Designing a minibinder for a bacterial acyl-CoA thioesterase

The binder covers a surface of a bacterial acyl-CoA thioesterase where an exposed β-strand runs beside a helical patch, offering backbone hydrogen bonds, nonpolar side chains and positive charges.

Target sequence: MIYKPYKHLVQYYETDQMGIVHHSNYIRWFEEARSFLLEENGFGYKKMEESGIISPVLSVNARYKSMTHYYDTVIINVKVVKYNGVKITLEYTVIDEKTGEVRCTGESEHCFLDTSGCPVSLKRSLPELNVMFIDMAEN

Starting binder, 66 residues: GAEDNYAEMEINLKLEFDEDGRPYLVATRILYDKDDNILDEKDYYFPMKSPYAFDEILEATDKAQQ

The two are predicted to dock like this:
Amino acid sequence: MIYKPYKHLVQYYETDQMGIVHHSNYIRWFEEARSFLLEENGFGYKKMEESGIISPVLSVNARYKSMTHYYDTVIINVKVVKYNGVKITLEYTVIDEKTGEVRCTGESEHCFLDTSGCPVSLKRSLPELNVMFIDMAEN
Amino acid sequence: GAEDNYAEMEINLKLEFDEDGRPYLVATRILYDKDDNILDEKDYYFPMKSPYAFDEILEATDKAQQ
């Protein structure tokens, strides 16, 4: 499995008139980094959805430690911290690329549903993805 | 108050279902001092059109920040 850092250059529309990033953008960056992680390992959300599986968010939290400004570059690190075939928990850290200062930490929990909205086990429904998440959780 | 004198803010968002099975989002805003003591904790409740709507999660975060 591959853990590549996701980098993001802060845009004007993500900031208030003081140039400070609005809190919701960190949660958007979590999603982007999560999508990037899956795609880099060969099983992104598009492939998951084409296979008839969606993965809604059950919970997300963010703890804002320092401010990010327009034109900063941040690195969003994502780690699978728990996975049991039916739920996955990811942990996020947003750091300033230049200084390494932690801007935000967070966690999200997700389940997997079929097209009828019924919970599924990836072990049976998507064995390739199941193995990928097991490997991510172990490393 | 606490909004002028906090070190860190945390926002928690959880998908919940009411007694009729309708989804809603609970956003909890927590303000901490430098020693990790809670200065303020406030819950916000948002009805959801769908349990899958990520954009409602982003909107709730913006409202809880205000």

The binder's first strand pairs with target residues Leu58 to Tyr64, while its helix lies against target His23, Ser24, Ile27 and their neighbours. However plausible they look, all structures and binding effects here are computed, not measured.

1. Problem: In the binder's first strand, Glu10 rests against target Arg63, while Ile11 touches target Tyr64 and shares a backbone hydrogen bond with Ala62. True or false: E10R/I11P is predicted to bind less tightly than the starting design. Solution: True, and by a wide margin, so the start remains the running best. No reliable pose emerges. Proline lacks the amide hydrogen used in strand pairing, and arginine may repel Arg63; either could be responsible.

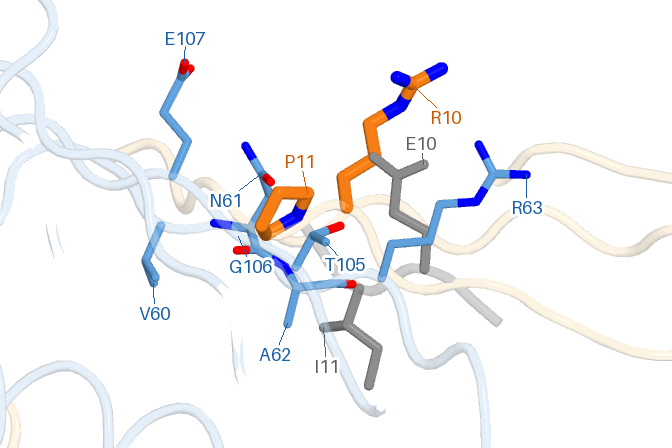
E10R/I11P laid onto the earlier pose near target Ala62 and Arg63, with old side chains gray, new ones orange and target residues blue. Each close-up shows one of several predicted models, with close polar atoms joined by dashes; a bond that most other predictions lack is treated as absent in the text.

2. Problem: Binder Asn12, in the same strand, touches target Asn61. What's the likely effect of N12T? Solution: A predicted gain in binding, and this becomes the running best. Thr12 keeps the contact, and binder Asp62 gains a hydrogen bond to the backbone of target Ser24. Threonine's preference for strands may help.

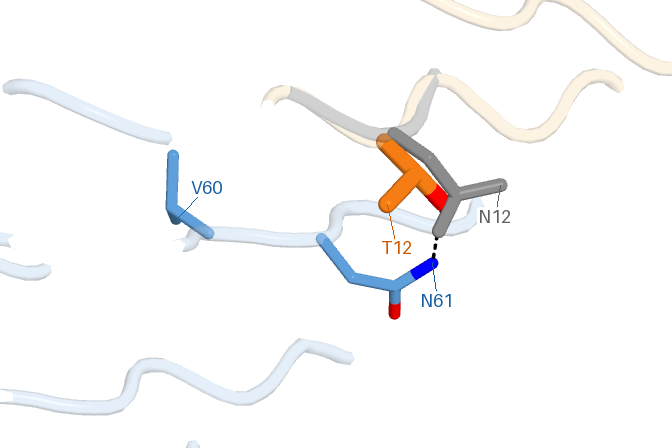
N12T beside target Val60 and Asn61.

3. Problem: Ile57, in the binder's helix, meets target Val57. Verdict on I57F? Solution: Predicted neutral, and not kept. Phe57 also reaches target Val60, so there seems to be room for a ring but little reward.

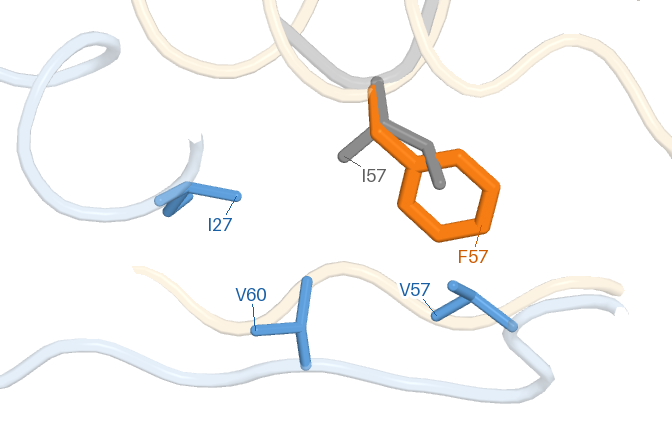
I57F near target Ile27, Val57 and Val60.

4. Problem: Binder strand residue Leu15 pairs with target Leu58 and nestles against it; helix residue Asp62 hydrogen-bonds to target Ser24. Does L15Y/D62E make the association less stable? Solution: Yes, predicted stability falls, and the pair is dropped. Tyr15 only grazes the target, Glu62 has no lasting contact, and the binder shifts. Either larger side chain may fit poorly.

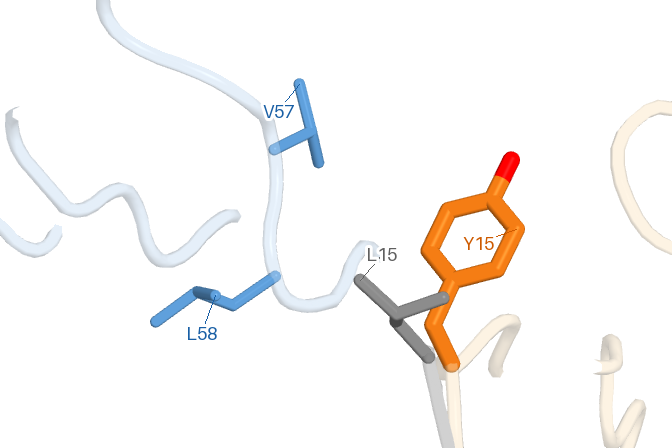
L15Y beside target Val57 and Leu58.

5. Problem: Binder helix residue Phe54 lies against target Ile27, Arg28 and Glu31. True or false: F54Y is predicted to bind less tightly than the running best. Solution: True, so Phe54 stays. Tyrosine hydrogen-bonds to the backbone of target Ile27 and touches Glu31 and Val57, but leaves Arg28. Accommodating its hydroxyl may cost more than the bond repays.

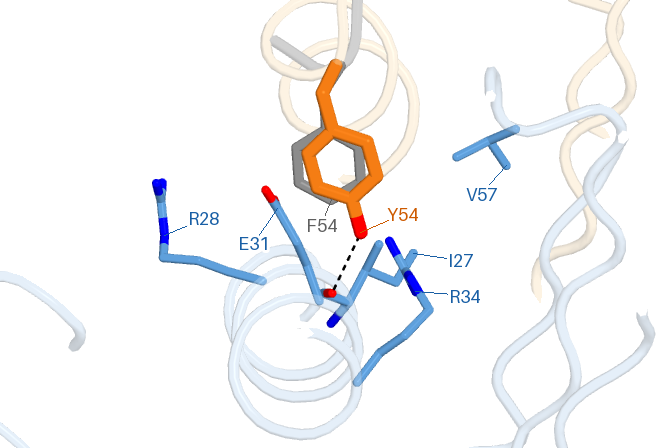
F54Y among target Ile27, Arg28, Glu31 and Val57.

6. Problem: Binder loop residue Pro51 brushes target Pro56, and Phe54 sits against the target's helical patch. What's the likely effect of P51N/F54Y? Solution: An expected loss in binding; neither is kept. Asn51 makes no lasting contact, Tyr54 again bonds to target Ile27, and binder Ile57 leaves target Val57. F54Y is unfavorable alone and may suffice to explain this.

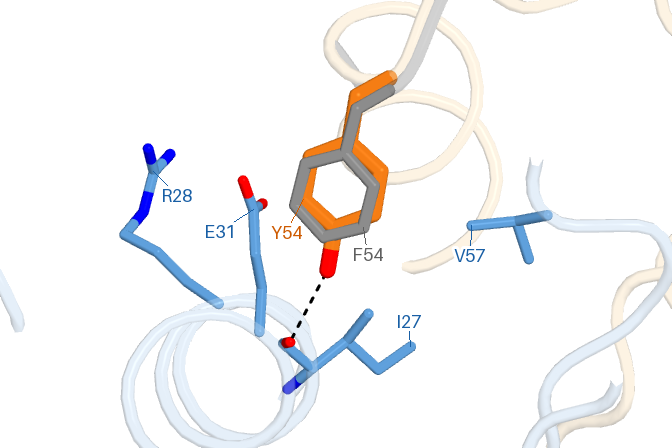
F54Y near target Ile27, Arg28 and Glu31.

7. Problem: Binder Ile11 pairs with target Ala62 and touches Tyr64. Verdict on I11L? Solution: Neutral in the prediction, so Ile11 stays. Leucine keeps the backbone bond without the Tyr64 contact, suggesting that this side-chain contact is dispensable.

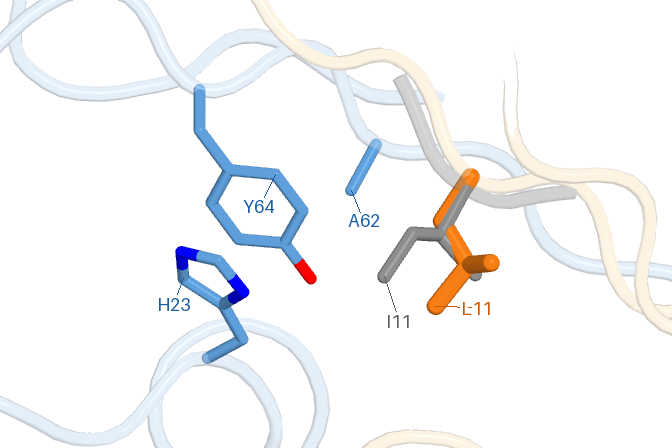
I11L near target His23, Ala62 and Tyr64.

8. Problem: Binder Glu8, in the first strand, forms salt bridges with target Arg63 and Lys65; Tyr32, in the second, touches Arg63. Does E8R/Y32F destabilize the association? Solution: Yes, it is predicted to be far less stable, and the pair is dropped. Arg8 puts positive charge near Arg63, Phe32 loses contact, and binder Glu10 replaces Asp36 in a salt bridge to Arg63. Repulsion is a plausible cause, though the replacements are not separated.

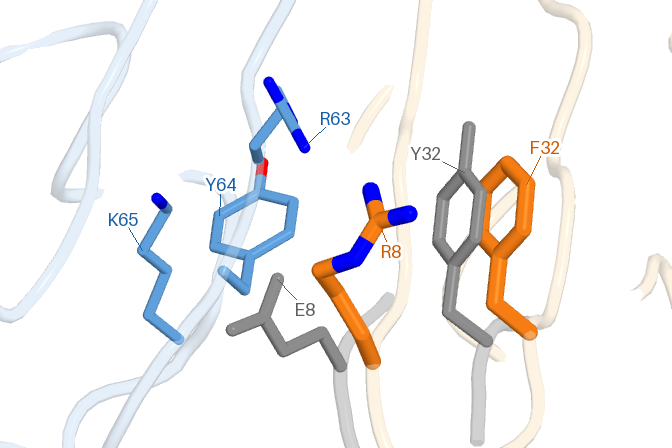
E8R/Y32F around target Arg63 and Lys65.

9. Problem: Binder Glu8 bridges target Arg63 and Lys65. True or false: E8Y is expected to bind less tightly than the running best. Solution: False; predicted binding is roughly equal, and Glu8 stays. Tyr8 lies against both residues. Binder Tyr32 and Asp36 leave Arg63, but Glu10 bridges to it. The new contacts may offset those lost, so an acid at position 8 appears optional.

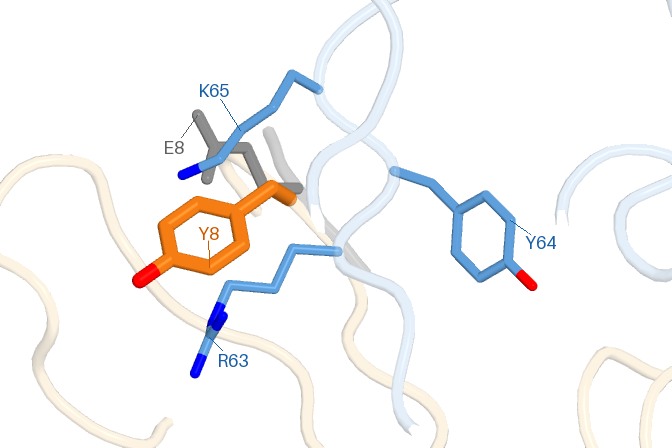
E8Y beside target Arg63, Tyr64 and Lys65.

10. Problem: Binder Glu10 and Thr12 touch target Arg63 and Asn61, respectively. What's the likely effect of E10T/T12H? Solution: A large predicted loss in binding; neither is kept. Both contacts persist, but binder Asp36 loses its bridge to Arg63, and Asp62 its bond to the backbone of target Ser24. Removing an acid near Arg63 may hurt, though the contacts hardly explain so large a loss.

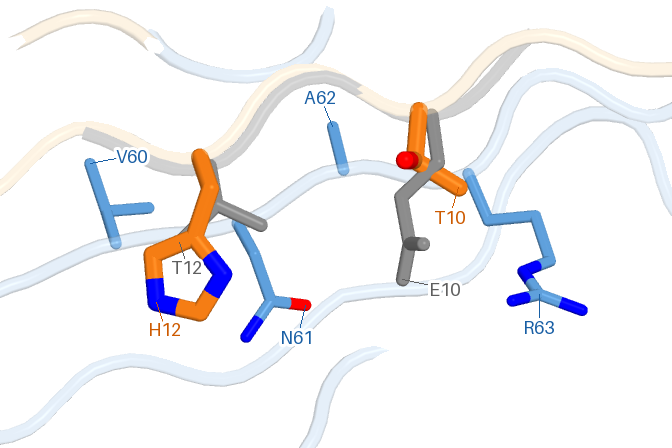
E10T/T12H along target Val60 to Arg63.

11. Problem: Binder Phe54 touches target Ile27, Arg28 and Glu31, while binder Asp62 hydrogen-bonds to target Ser24. Verdict on F54L/D62Y? Solution: Predicted detrimental, and dropped. Leu54 reaches only Glu31, and Tyr62 touches target His22 and Ser24 without hydrogen bonds. Both reduced packing and lost polar bonds could contribute.

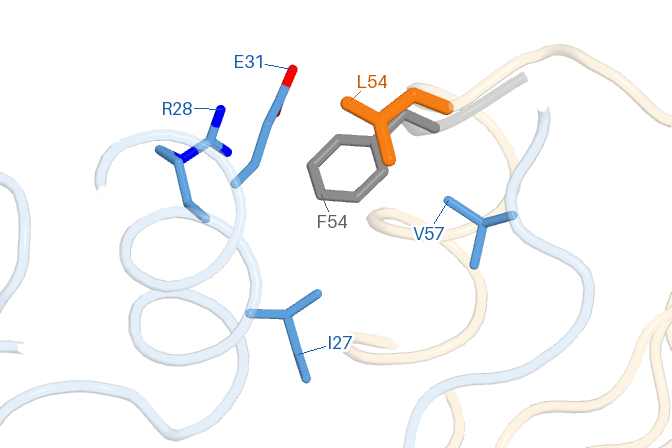
F54L near target Ile27, Arg28 and Glu31.

12. Problem: Binder Thr12 touches target Asn61, while Ala64 in the binder's helix has no lasting target contact. Does T12N/A64V make the association less stable? Solution: No, it is predicted to become more stable, giving a new running best. Asn12 still touches Asn61, and Val64 gains no partner. This candidate differs from the start only by A64V, which points to valine as the useful change, though the contacts do not show why.

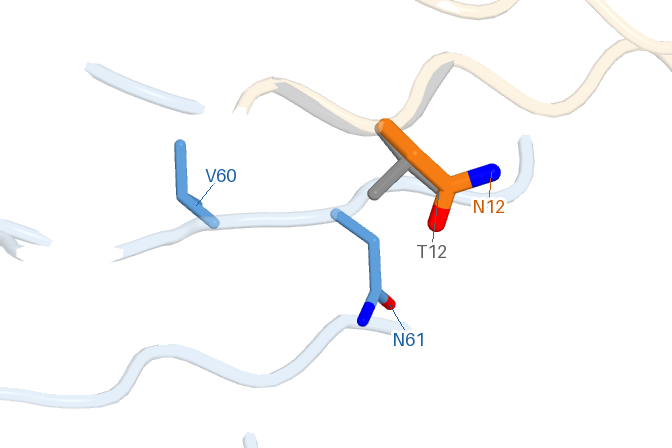
T12N beside target Val60 and Asn61.

13. Problem: Binder strand residue Met9 pairs with target Tyr64, and helix residue Gln65 hydrogen-bonds to target His23. True or false: M9L/Q65E is predicted to bind less tightly than the running best. Solution: True, and neither is kept. Leu9 retains the pairing and touches His23 and Tyr64; Glu65 touches His23 without hydrogen bonds. A charge may be unwelcome there, but leucine could also be responsible.

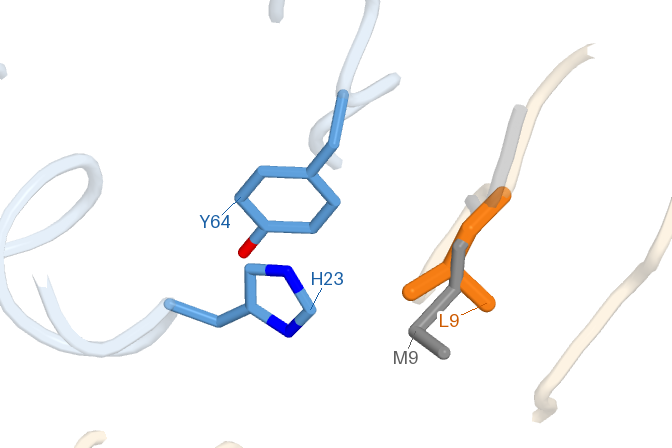
M9L near target His23 and Tyr64.

14. Problem: In the binder's first strand, Ala7 has no persistent target contact and Met9 pairs with target Tyr64. What's the likely effect of A7D/M9Q? Solution: Binding is predicted to weaken, so both are dropped. Gln9 keeps the pairing and hydrogen-bonds to target His23, while binder Gln65 loses its bond to that residue's backbone. Burying a polar group may be costly, or aspartate may suit the strand poorly.

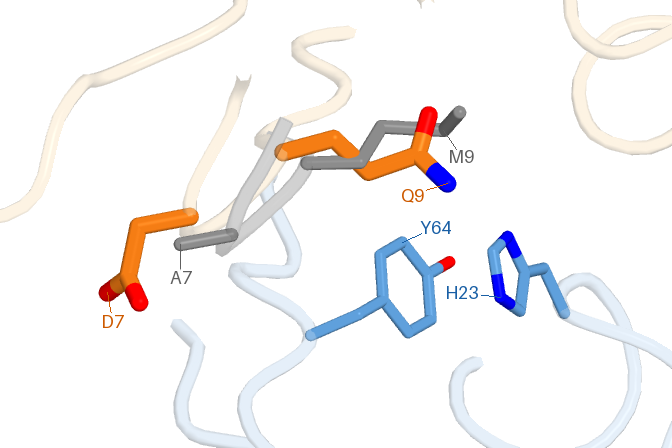
A7D/M9Q with target His23 and Tyr64.

15. Problem: Binder strand residue Lys14 touches target Ser59, and binder Gln65 bonds to target His23. Verdict on K14R/Q65K? Solution: Detrimental in the prediction, and not kept. Arg14 only skims the target strand, Lys65 loses contact, and several packing contacts along the binder's helix disappear. Lysine may unsettle that helix, although its effect is not isolated.

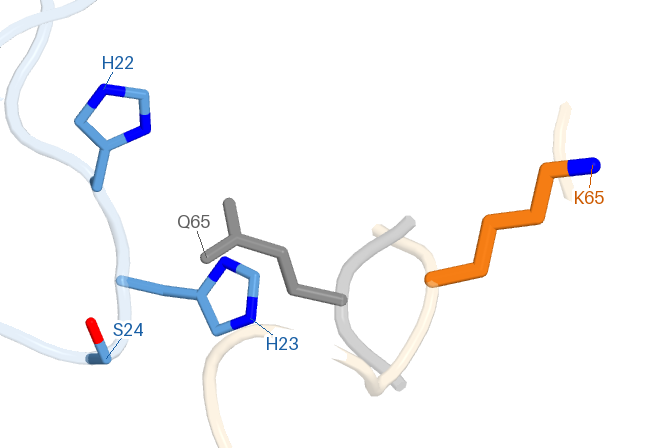
Q65K near target His22, His23 and Ser24.

16. Problem: Binder Ile57 still meets target Val57, now in a design carrying Asn12 and Val64. Does I57F make the association less stable? Solution: No, predicted stability is about the same, and Ile57 stays. The ring again reaches target Val60, suggesting that extra contact here adds little.

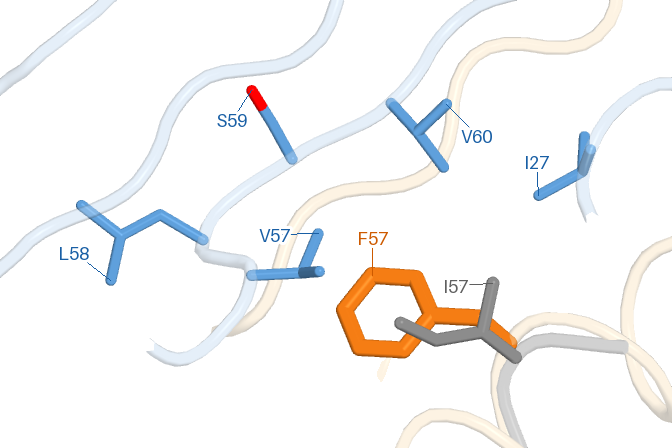
I57F near target Ile27 and Val57 to Val60.

17. Problem: Binder Phe54 contacts target Ile27, Arg28, Glu31 and Val57. True or false: F54L alone is expected to loosen binding. Solution: True, so Phe54 stays. Leucine retains only Glu31, probably because it cannot span the surface that the flat ring covers.

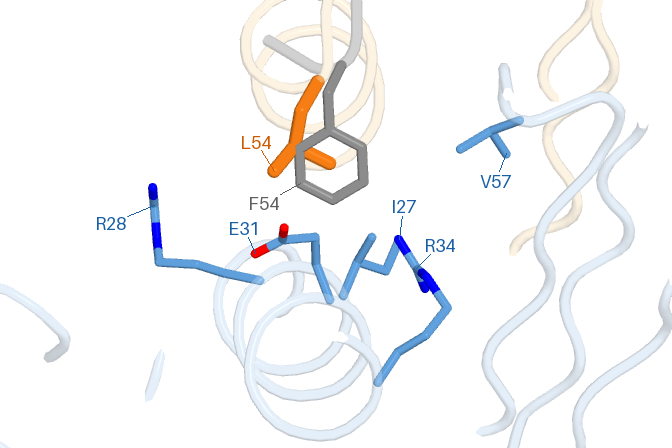
F54L among target Ile27, Arg28, Glu31 and Val57.

18. Problem: Binder Glu8 bridges target Arg63 and Lys65, while binder Ile11 pairs with target Ala62 and touches Tyr64. What's the likely effect of E8R/I11Y? Solution: A large computed loss in binding, and the pair is dropped. The binder cannot be placed with confidence. Charge repulsion, crowding by tyrosine, or both may disrupt the strand pairing.

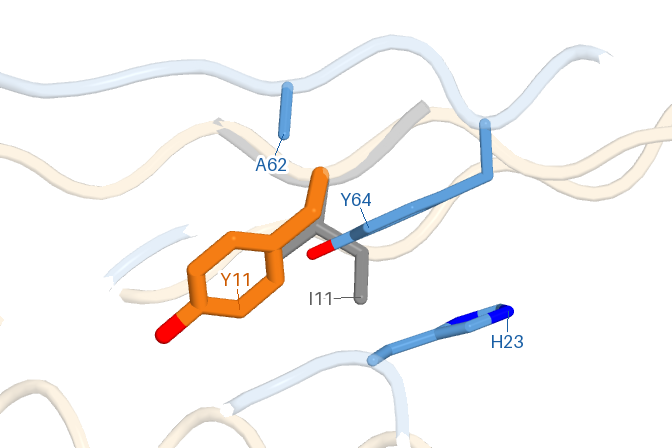
I11Y near target His23, Ala62 and Tyr64.

19. Problem: In the binder's helix, Thr61 lies against target His23, Ser24 and Ile27, and Gln65 hydrogen-bonds to His23. Verdict on T61V/Q65T? Solution: Predicted beneficial, and both are kept. Val61 holds the same contacts, and Thr65 touches His23 without hydrogen bonds. Binder Lys14 leaves target Ser59, and Asp62 loses its bond to the Ser24 backbone. Exchanging a hydroxyl for a methyl beside nonpolar Ile27 may help, but neither replacement can be credited alone.

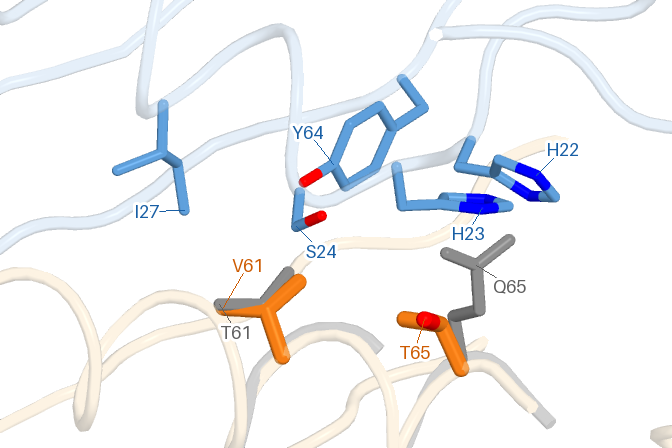
T61V/Q65T beside target His23, Ser24 and Ile27.

This last candidate is the best overall. It differs from the start by T61V/A64V/Q65T and is predicted to be far better, with a confidently modelled interface.

Final sequence: GAEDNYAEMEINLKLEFDEDGRPYLVATRILYDKDDNILDEKDYYFPMKSPYAFDEILEAVDKVTQ

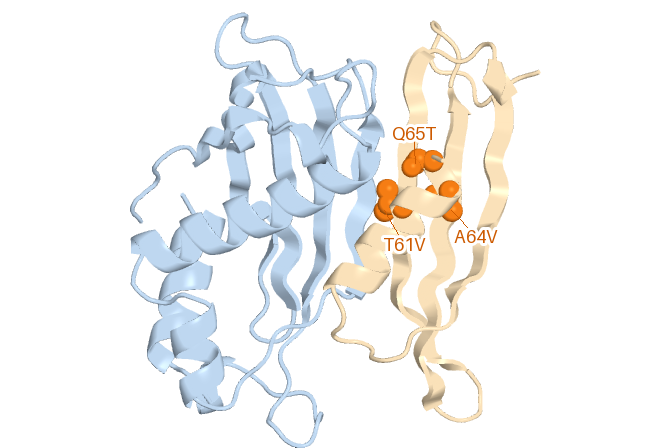
The final complex, with the target pale blue, the binder pale orange and the side chains changed by T61V/A64V/Q65T as orange spheres.

What does this target want from a binder? The predictions favor a strand whose nonpolar Met9, Ile11, Leu13 and Leu15 pair with target Tyr64, Ala62, Val60 and Leu58. Binder Glu8, Glu10, Tyr32 and Asp36 give target Arg63 and Lys65 a largely acidic surrounding, and loop residue Tyr52 covers target Pro56 and Leu113.

On the binder's helix, they favor phenylalanine at 54, nonpolar residues at 57, 58 and 61, and Asp62 bonding to target Ser24. Val61 with Thr65 is favored as a pair, and Val64 appears to help indirectly. Tyrosine at 8, leucine at 11 and phenylalanine at 57 are tolerated without gain.

The predictions argue against tyrosine or leucine at binder position 54. Less certainly, because these come only in combinations, they also discourage arginine at 8, loss of the acid at 10, proline or tyrosine at 11, larger residues at 15 or 62, and a charge at 65.